# Tuning a minibinder against an actinomycete sigma-70 region 2 protein

The target is an RNA polymerase sigma-70 region 2 domain-containing protein from Actinomycetes, possibly just one domain of it: MQDQPNAELLALAHAGDQHAWQEIIDRHIRLVWAVARSHRLSPEDAADVNQAVWLILAENLTTIRNPERLSAWLATTARRESLAVLRLRGREQPVDLWDSVDEDPTPEDLVVDLDTDSHLWRAYTGLTDRCRQILHLFAFAPEMPFQQVAAAVGIPSNSLGPTRGRCLDVLRRRLARMEVVR

The starting design is a 68-residue minibinder: SIKELVRRVLKELGLDEEEIEAIIELLFDSPDGISLEEFSDIISEIFPDASDEKRFQFSLLYLLVKYQ

The two are predicted to dock like this:
């Protein structure tokens, strides 16, 4: 039961309340994981990012005075930590992955598990990193405000809508092409 | 048509014909529009044991339909 606002939880966590701290984590852990996984981190690297994000939050509780900005702050921090991990791993993509709008080969590390083999899944995994990240955040964290999604992706808010639309057009065309093959 | 693409994906996800038509109605025939959050809640009611990957694909379908 979520009977406490984020503002109250943040104040209690700042005062050292461990139950408030755990509730903050429970409310936002899926968002942090979604952002980390959208950068194609392995589950182990995503866990490292997740742990780092909570440590950074604990060190910066006083800078988050507006509870409406907690999700955006966490998403931005998770993005930054994810990119740092990618740089340590020697991945080819620079920190400005959103500049690469063309098609590019994508690893299949986004697969969490199991047999989700469908034409939609195959079309989705064939999208660019930028498109997969955008669509993943909209699909996984539907309550996230538009501005917070833009911050998590690292593009201007005014660009997010048009970019999402283009990503969906590509997804739609790929899915349609797979149907025609039959 | 996008509606037929959605039907095919729903069939691949293992839905029967009644379930497919229910989801199609939610996505295409609601004149007020349904939010992704509302859609996701209904999916959770219909498929309480759906995997995270299955839920994600329902949400992708929503995005394909809603944001043309």
């Amino acid at each position: 039961m979520q009977d406490q606002p984020n503002a109250e939880l943040l104040a209690l966590a700042h005062a050292g309340d461990q139950h408030a701290w755990q509730e903050i984590i429970d409310r936002h852990i899926r968002l942090v994981w979604a952002v980390a996984r959208s950068h194609r981190l392995s589950p182990e690297d995503a866990a490292d990012v997740n742990q780092a994000v909570w440590l950074i939050l604990a060190e910066n509780l006083t800078t988050i005075r507006n509870p409406e900005r907690l999700s955006a702050w966490l998403a931005t921090t998770a993005r930054r930590e994810s990119l740092a991990v990618l740089r340590l791993r020697g991945r080819e993509q620079p920190v400005d992955l959103w500049d690469s709008v063309d098609e590019d080969p994508t690893p299949e590390d986004l697969v969490v598990d199991l047999d989700t083999d469908s034409h939609l899944w195959r079309a989705y995994t064939g999208l660019t990193d930028r498109c997969r990240q955008i669509l993943h955040l909209f699909a996984f964290a539907p309550e996230m405000p538009f501005q917070q999604v833009a911050a998590a992706v690292g593009i201007p808010s005014n660009s997010l809508g048009p970019t999402r639309g283009r990503c969906l057009d590509v997804l739609r065309r790929r899915l349609a092409r797979m149907e025609v093959v039959r | 048509s996008i509606k037929e693409l959605v039907r095919r994906v729903l069939k691949e996800l293992g839905l029967d014909e009644e379930e497919i038509e229910a989801i199609i109605e939610l996505l295409f025939d609601s004149p007020d529009g349904i939010s992704l959050e509302e859609f996701s809640d209904i999916i959770s009611e219909i498929f309480p044991d759906a995997s995270d990957e299955k839920r994600f694909q329902f949400s992708l379908l929503y995005l394909l339909v809603k944001y043309q």

The site is mostly helical. The target offers a hydrophobic surface made of L120, W121, Y124, L135, F138, A139, L168, L171 and L175, bordered by polar and charged residues such as S118, H119, E143, R172 and E179. The binder lays helix 4 across this surface, with helix 1 beside the target's L175 and E179 and helix 3 beside its P142.

All structures and binding outcomes here are computed predictions, not measurements. Each mutant is built on the working design, meaning the best one so far, and compared with it. Mutations always refer to the binder.

## L5Y/L64E

With L5Y/L64E in place, predicted binding is far weaker than for the starting design. Originally, L5 in helix 1 rests on the target's L175, A176 and E179, while L64 in helix 4 lies against its L171 and R172. The mutant has no reliable pose, so its contacts are unknown. A carboxylate would plausibly be costly to bury beside L171, even with R172 nearby, and tyrosine may crowd position 5. Either could be responsible.

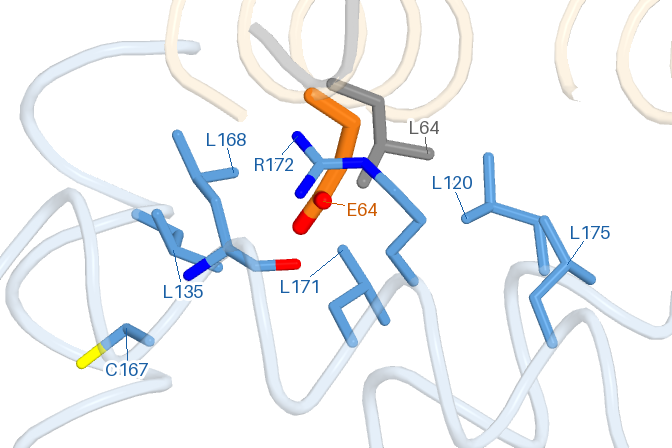
L64E laid onto the earlier pose near target L171, R172 and L175, with the old side chain gray, the new one orange and target residues blue, as in every close-up. The close-ups each come from a single predicted structure, whose polar contacts are dashed; a bond that most other predictions lack is treated as absent in the text.

## L63R/L64W

For L63R/L64W, modelled binding deteriorates sharply. L63 in helix 4 sits among the target's F138, A139 and L168. Arginine keeps F138, hydrogen bonds to its backbone and reaches P142, but leaves A139 and L168. W64 retains the target's L171 and R172 and adds L175, while the binder's R8 loses its salt bridge to target E179.

The new contacts evidently don't compensate. My reading is that charge at 63 sacrifices useful hydrophobic packing, or that tryptophan's bulk disturbs neighboring helix 1.

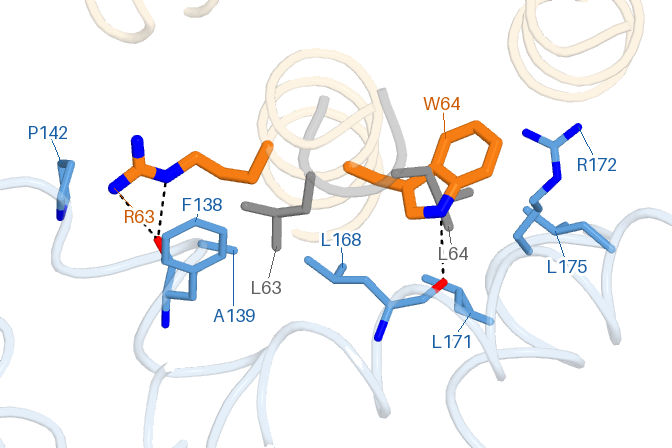
L63R and L64W beside target F138, A139, P142, L168, L171, R172 and L175.

## L5A/F56S

L5A/F56S greatly weakens predicted affinity. F56 in helix 4 nestles against the target's W121, Y124, H136 and A139, whereas serine touches only F140. Alanine at 5 keeps target L175 but no longer reaches A176 or E179, and the binder shifts. Both mutations remove nonpolar surface, which probably leaves the interface underfilled. The starting design remains the working design.

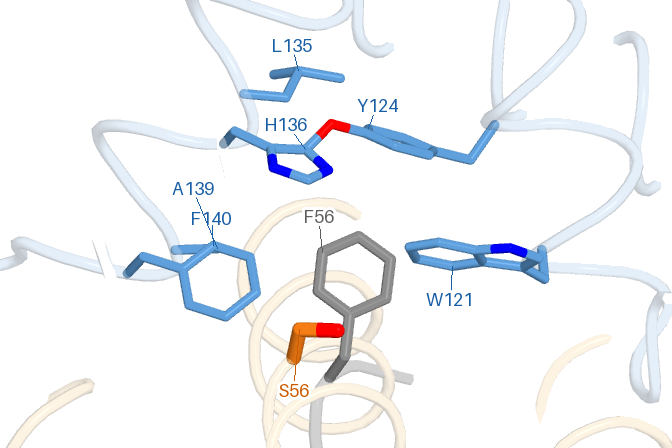
F56S among target W121, Y124, H136, A139 and F140.

## E37P/Q57L

Adding E37P/Q57L improves the binder's predicted grip on the target. Q57 in helix 4 touches the target's L120 and hydrogen bonds to S118 and the T116 backbone. Leucine gives up those bonds and settles against both L120 and W121. In helix 3, E37 hydrogen bonds to the backbone of target E143 but also brings two negative charges close together. Proline removes both the bond and the repulsion while staying on target P142.

The gain comes despite losing hydrogen bonds and the R8 salt bridge to target E179. Better hydrophobic packing and relief of repulsion are both plausible reasons. This mutant becomes the working design.

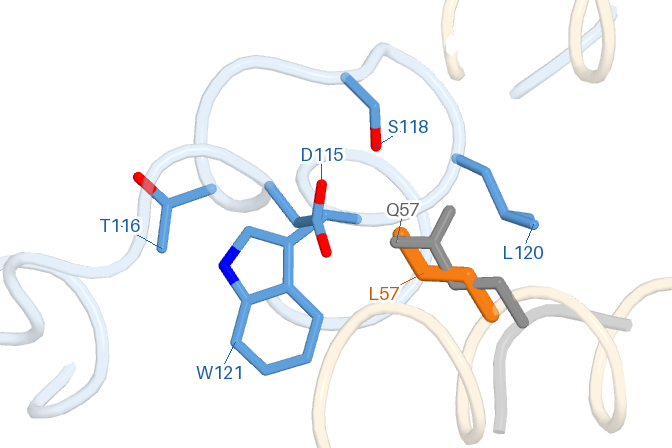
Q57L beside target T116, S118, L120 and W121.

## E53R/L64M

With E53R/L64M in place, binding is predicted to be stronger than for the working design. E53 in helix 4 has no consistent target contact at this stage, but arginine lies against the target's T116 and W121, a reasonable use of its long chain and flat charged tip. M64 preserves leucine's contacts with target L171 and R172, including the backbone hydrogen bond to R172, and extends to L175. The pose shifts, and R8 regains its salt bridge.

Methionine's flexibility may let it fill this space without crowding, though the credit can't be separated from E53R. Both mutations are carried forward, so the working design is now E37P/E53R/Q57L/L64M.

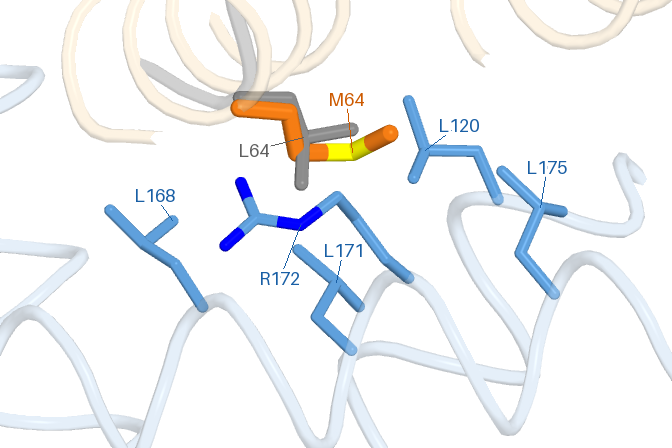
L64M against target L171, R172 and L175.

## L5I/P31I

For L5I/P31I, computed binding stays about the same. I5 keeps the target's L175 and A176 and lets go of E179, while loop position 31 has no lasting target contact with either residue. The binder moves, and its V9 slips off target L175. Position 5 seems to accept another aliphatic side chain of the same size, but the working design stays as it is.

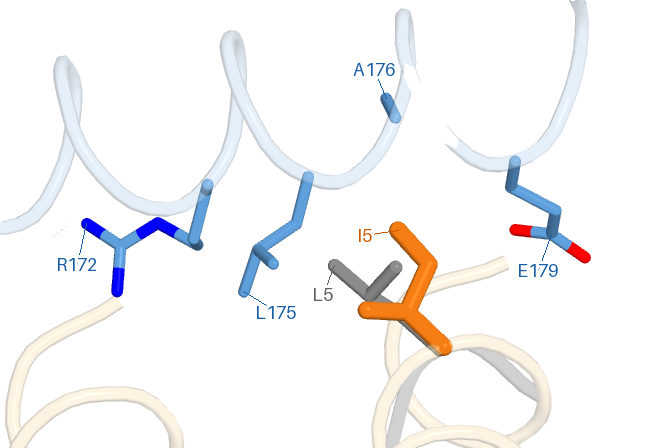
L5I near target L175, A176 and E179, with the old binder laid onto the new pose.

## V9T/P37Q

V9T/P37Q leaves predicted affinity essentially as is. V9 in helix 1 spans the target's L120 and L175, and the similarly shaped but more polar threonine holds only L120. Q37 merely grazes target P142 and E143. In the shifted pose, the binder's R8 gains a hydrogen bond to the target's L175 backbone, which may offset the lost packing. Proline appears not to be essential at 37, although neither mutation is kept.

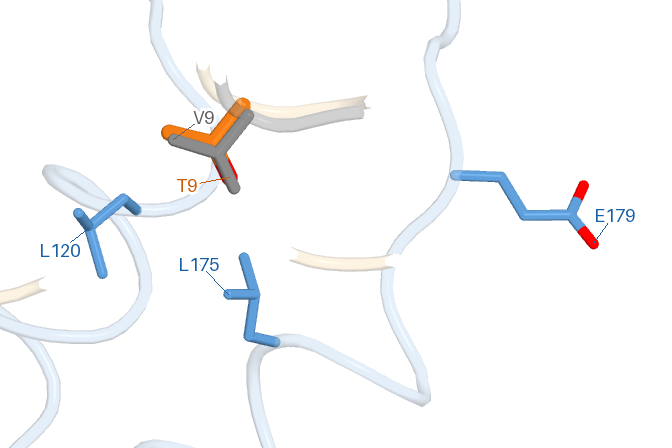
V9T near target L120, L175 and E179.

## P37Q/S40M

Adding P37Q/S40M to the working design loosens its predicted grip severely, and no dependable pose emerges. P37 had rested on the target's P142, while S40, also in helix 3, had no regular target contact. Since P37Q is tolerated alongside V9T, suspicion falls on S40M or this particular pairing. A larger residue at 40 might disturb the binder's own packing, but the contacts don't explain the result.

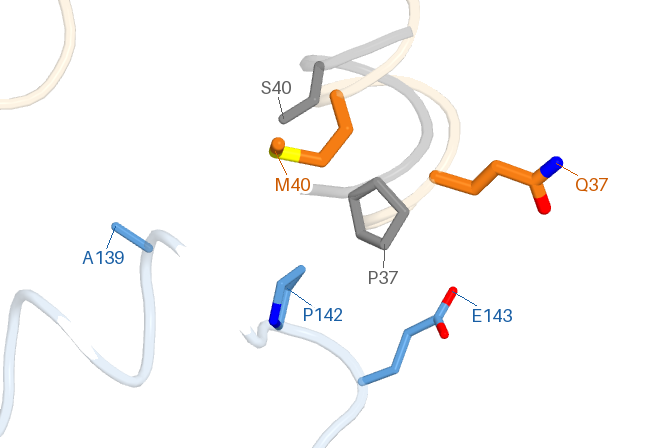
P37Q and S40M laid onto the earlier pose near target A139, P142 and E143.

## V9R/M64W

With V9R/M64W in place, modelled binding is much weaker. R9 abandons the target's L120 and L175 for a salt bridge with E179. W64 keeps target R172 and L175 but loses L171 and the backbone hydrogen bond. As the pose shifts, the binder's I2 comes off target R172, and its L5 comes off L175 and A176. Helix 1 thus trades much of its packing for a charge pair, apparently a poor exchange, and tryptophan may again be too bulky.

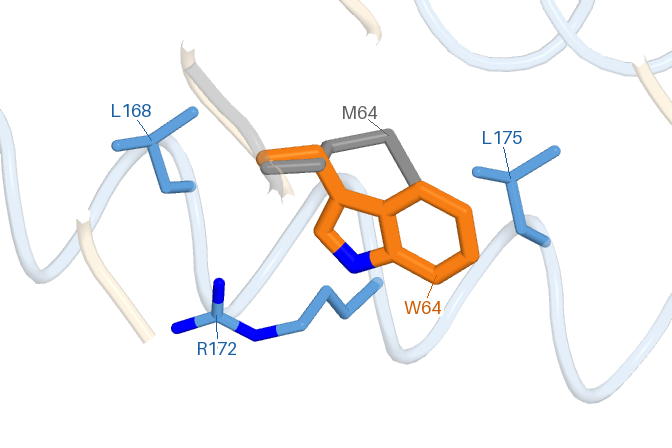
M64W near target L168, R172 and L175, with the old binder laid onto the new pose.

## E12L/F56H

For E12L/F56H, predicted binding deteriorates. E12 in helix 1 lies against the target's S118 and H119 and hydrogen bonds to both the side chain and backbone of H119. Leucine cannot make those bonds and moves to target L120. H56 keeps most of phenylalanine's neighbors on the target, W121, Y124, H136 and F140, but loses A139. The pose changes, with the binder's L60 and L61 leaving target L120 as its L13 arrives there.

The loss is milder than for L5A/F56S, consistent with a ring at 56 doing part of the job. The cost could come from histidine's polarity, the missing hydrogen bonds, or both.

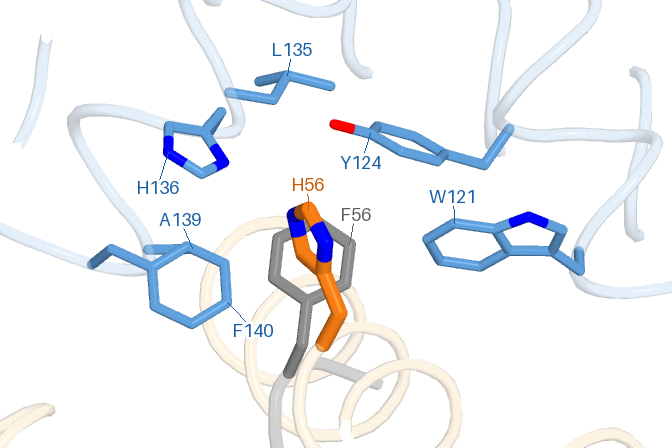
F56H among target W121, Y124, H136, A139 and F140.

## E4R/D41A

E4R/D41A leaves expected affinity roughly unchanged. Neither E4 in helix 1 nor D41 in helix 3 holds onto the target. R4 forms a salt bridge with target E179, while A41 stays out of contact. The pose shifts, taking the binder's R53 off target T116 and its F56 off F140. With R8 already paired to E179, another salt bridge may add little, or these losses may cancel it. The mutations are not carried forward.

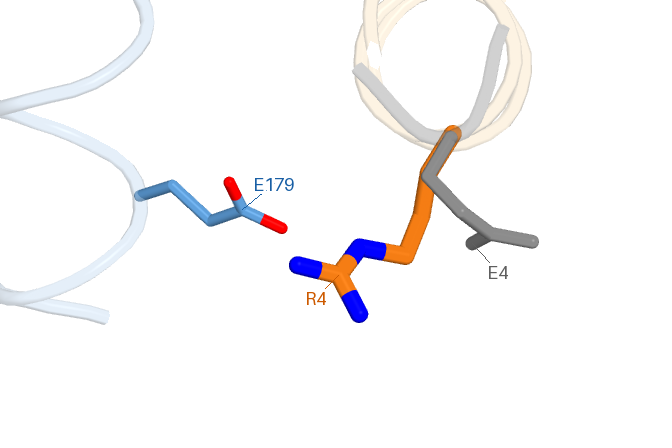
E4R beside target E179.

## L5R/P37Y

Adding L5R/P37Y loosens the predicted grip. R5 still lies along the target's L175 and A176 and forms a salt bridge with E179. Y37 only brushes target P142 and E143, giving up proline's firmer contact. The binder's I2 loses target R172, while its S59 and Y67 gain hydrogen bonds involving backbone atoms.

The contacts alone don't account for the decline. Arginine may be a poorer partner for L175 than leucine or isoleucine, or tyrosine may fit badly at 37.

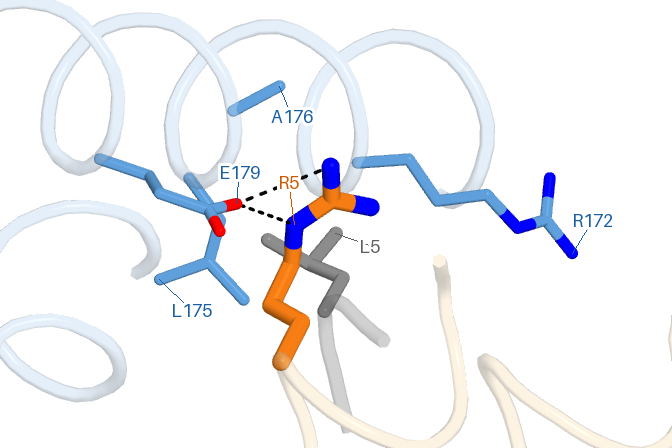
L5R beside target L175, A176 and E179.

## S51K/L63W

With S51K/L63W in place, predicted binding is far weaker, and the mutant finds no convincing pose. S51 is a loop residue with no stable target contact, whereas L63 fits against the target's F138, A139 and L168. That makes L63W the likelier cause. Together with L63R/L64W, it suggests that this spot suits a compact hydrophobic residue, though neither mutant isolates position 63.

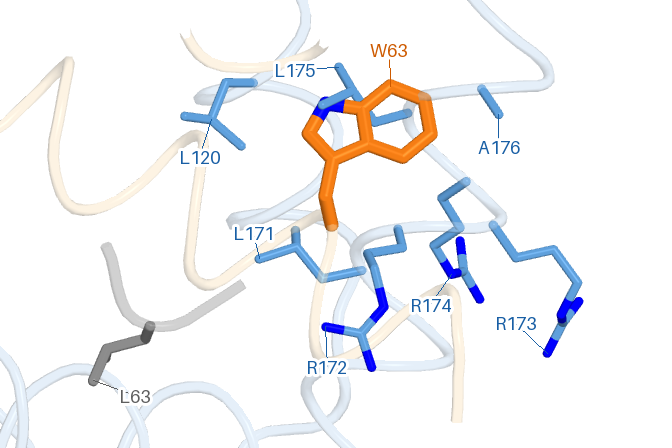
L63W laid onto the earlier pose, with target L120 and L171 through A176 drawn.

## L13M/M64R

For L13M/M64R, modelled binding falls steeply, again without a trustworthy pose. L13 in helix 1 only skims the target's S118, while M64 is engaged with L171, R172 and L175. Arginine would put a positive charge between the target's leucines and next to its R172, which is probably unfavorable on both counts. L13M could also contribute by altering the binder's internal packing.

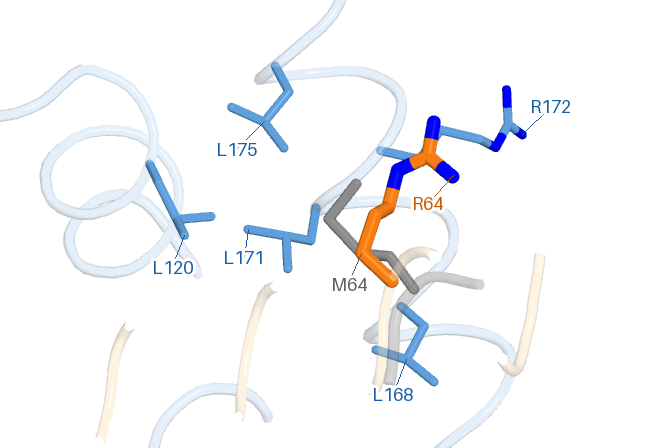
M64R near target L168, L171, R172 and L175.

## M64F/Q68V

M64F/Q68V weakens predicted affinity by a wide margin. F64 touches only the target's R172, losing L171, L175 and the backbone hydrogen bond. At the binder's C terminus, Q68 hardly reaches target R172, while valine rests on L168. The binder's L60 picks up target L171, but its L5 and V9 lose A176 and L175, respectively.

Phenylalanine is hydrophobic, so shape is the likelier problem. As with tryptophan, a rigid ring at 64 coincides with lost helix 1 contacts.

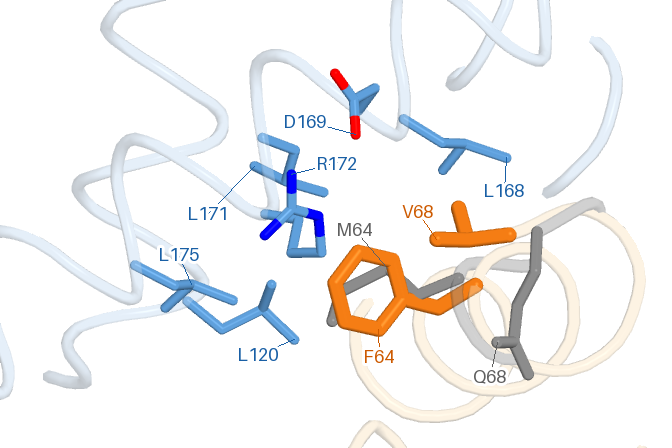
M64F and Q68V near target L168, L171, R172 and L175.

## What this target wants from a binder

The best design overall is E37P/E53R/Q57L/L64M, which has a confidently modelled interface and is predicted to bind better than the starting design: SIKELVRRVLKELGLDEEEIEAIIELLFDSPDGISLPEFSDIISEIFPDASDRKRFLFSLLYLMVKYQ

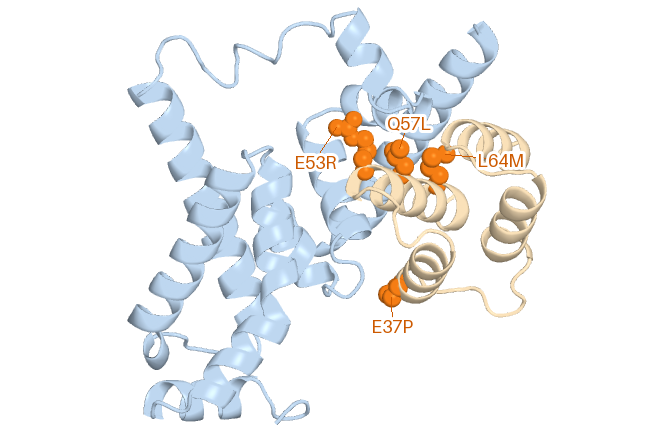
The whole final complex, with the target pale blue, the binder pale orange and side chains that differ from the start as orange spheres.

The predictions favor a closely fitted hydrophobic face on helix 4. That means phenylalanine at 56 against the target's W121 and Y124, leucine at 57 against L120 and W121, leucine at 63 against F138, A139 and L168, and flexible methionine at 64 against L171, R172 and L175. The binder's L60, L61 and Y67 also contribute contacts but were never varied.

On helix 1, the models favor leucine or isoleucine at 5, valine or threonine at 9, and keeping E12 to hydrogen bond with target H119. At the edges, they favor arginine at 53 over target W121 and an uncharged proline or glutamine at 37 near target E143.

They disfavor charges or aromatic rings at 63 and 64, shrinking 5 and 56, and trading packing for salt bridges to target E179. Because the mutations came in pairs, these preferences for individual positions remain inferences.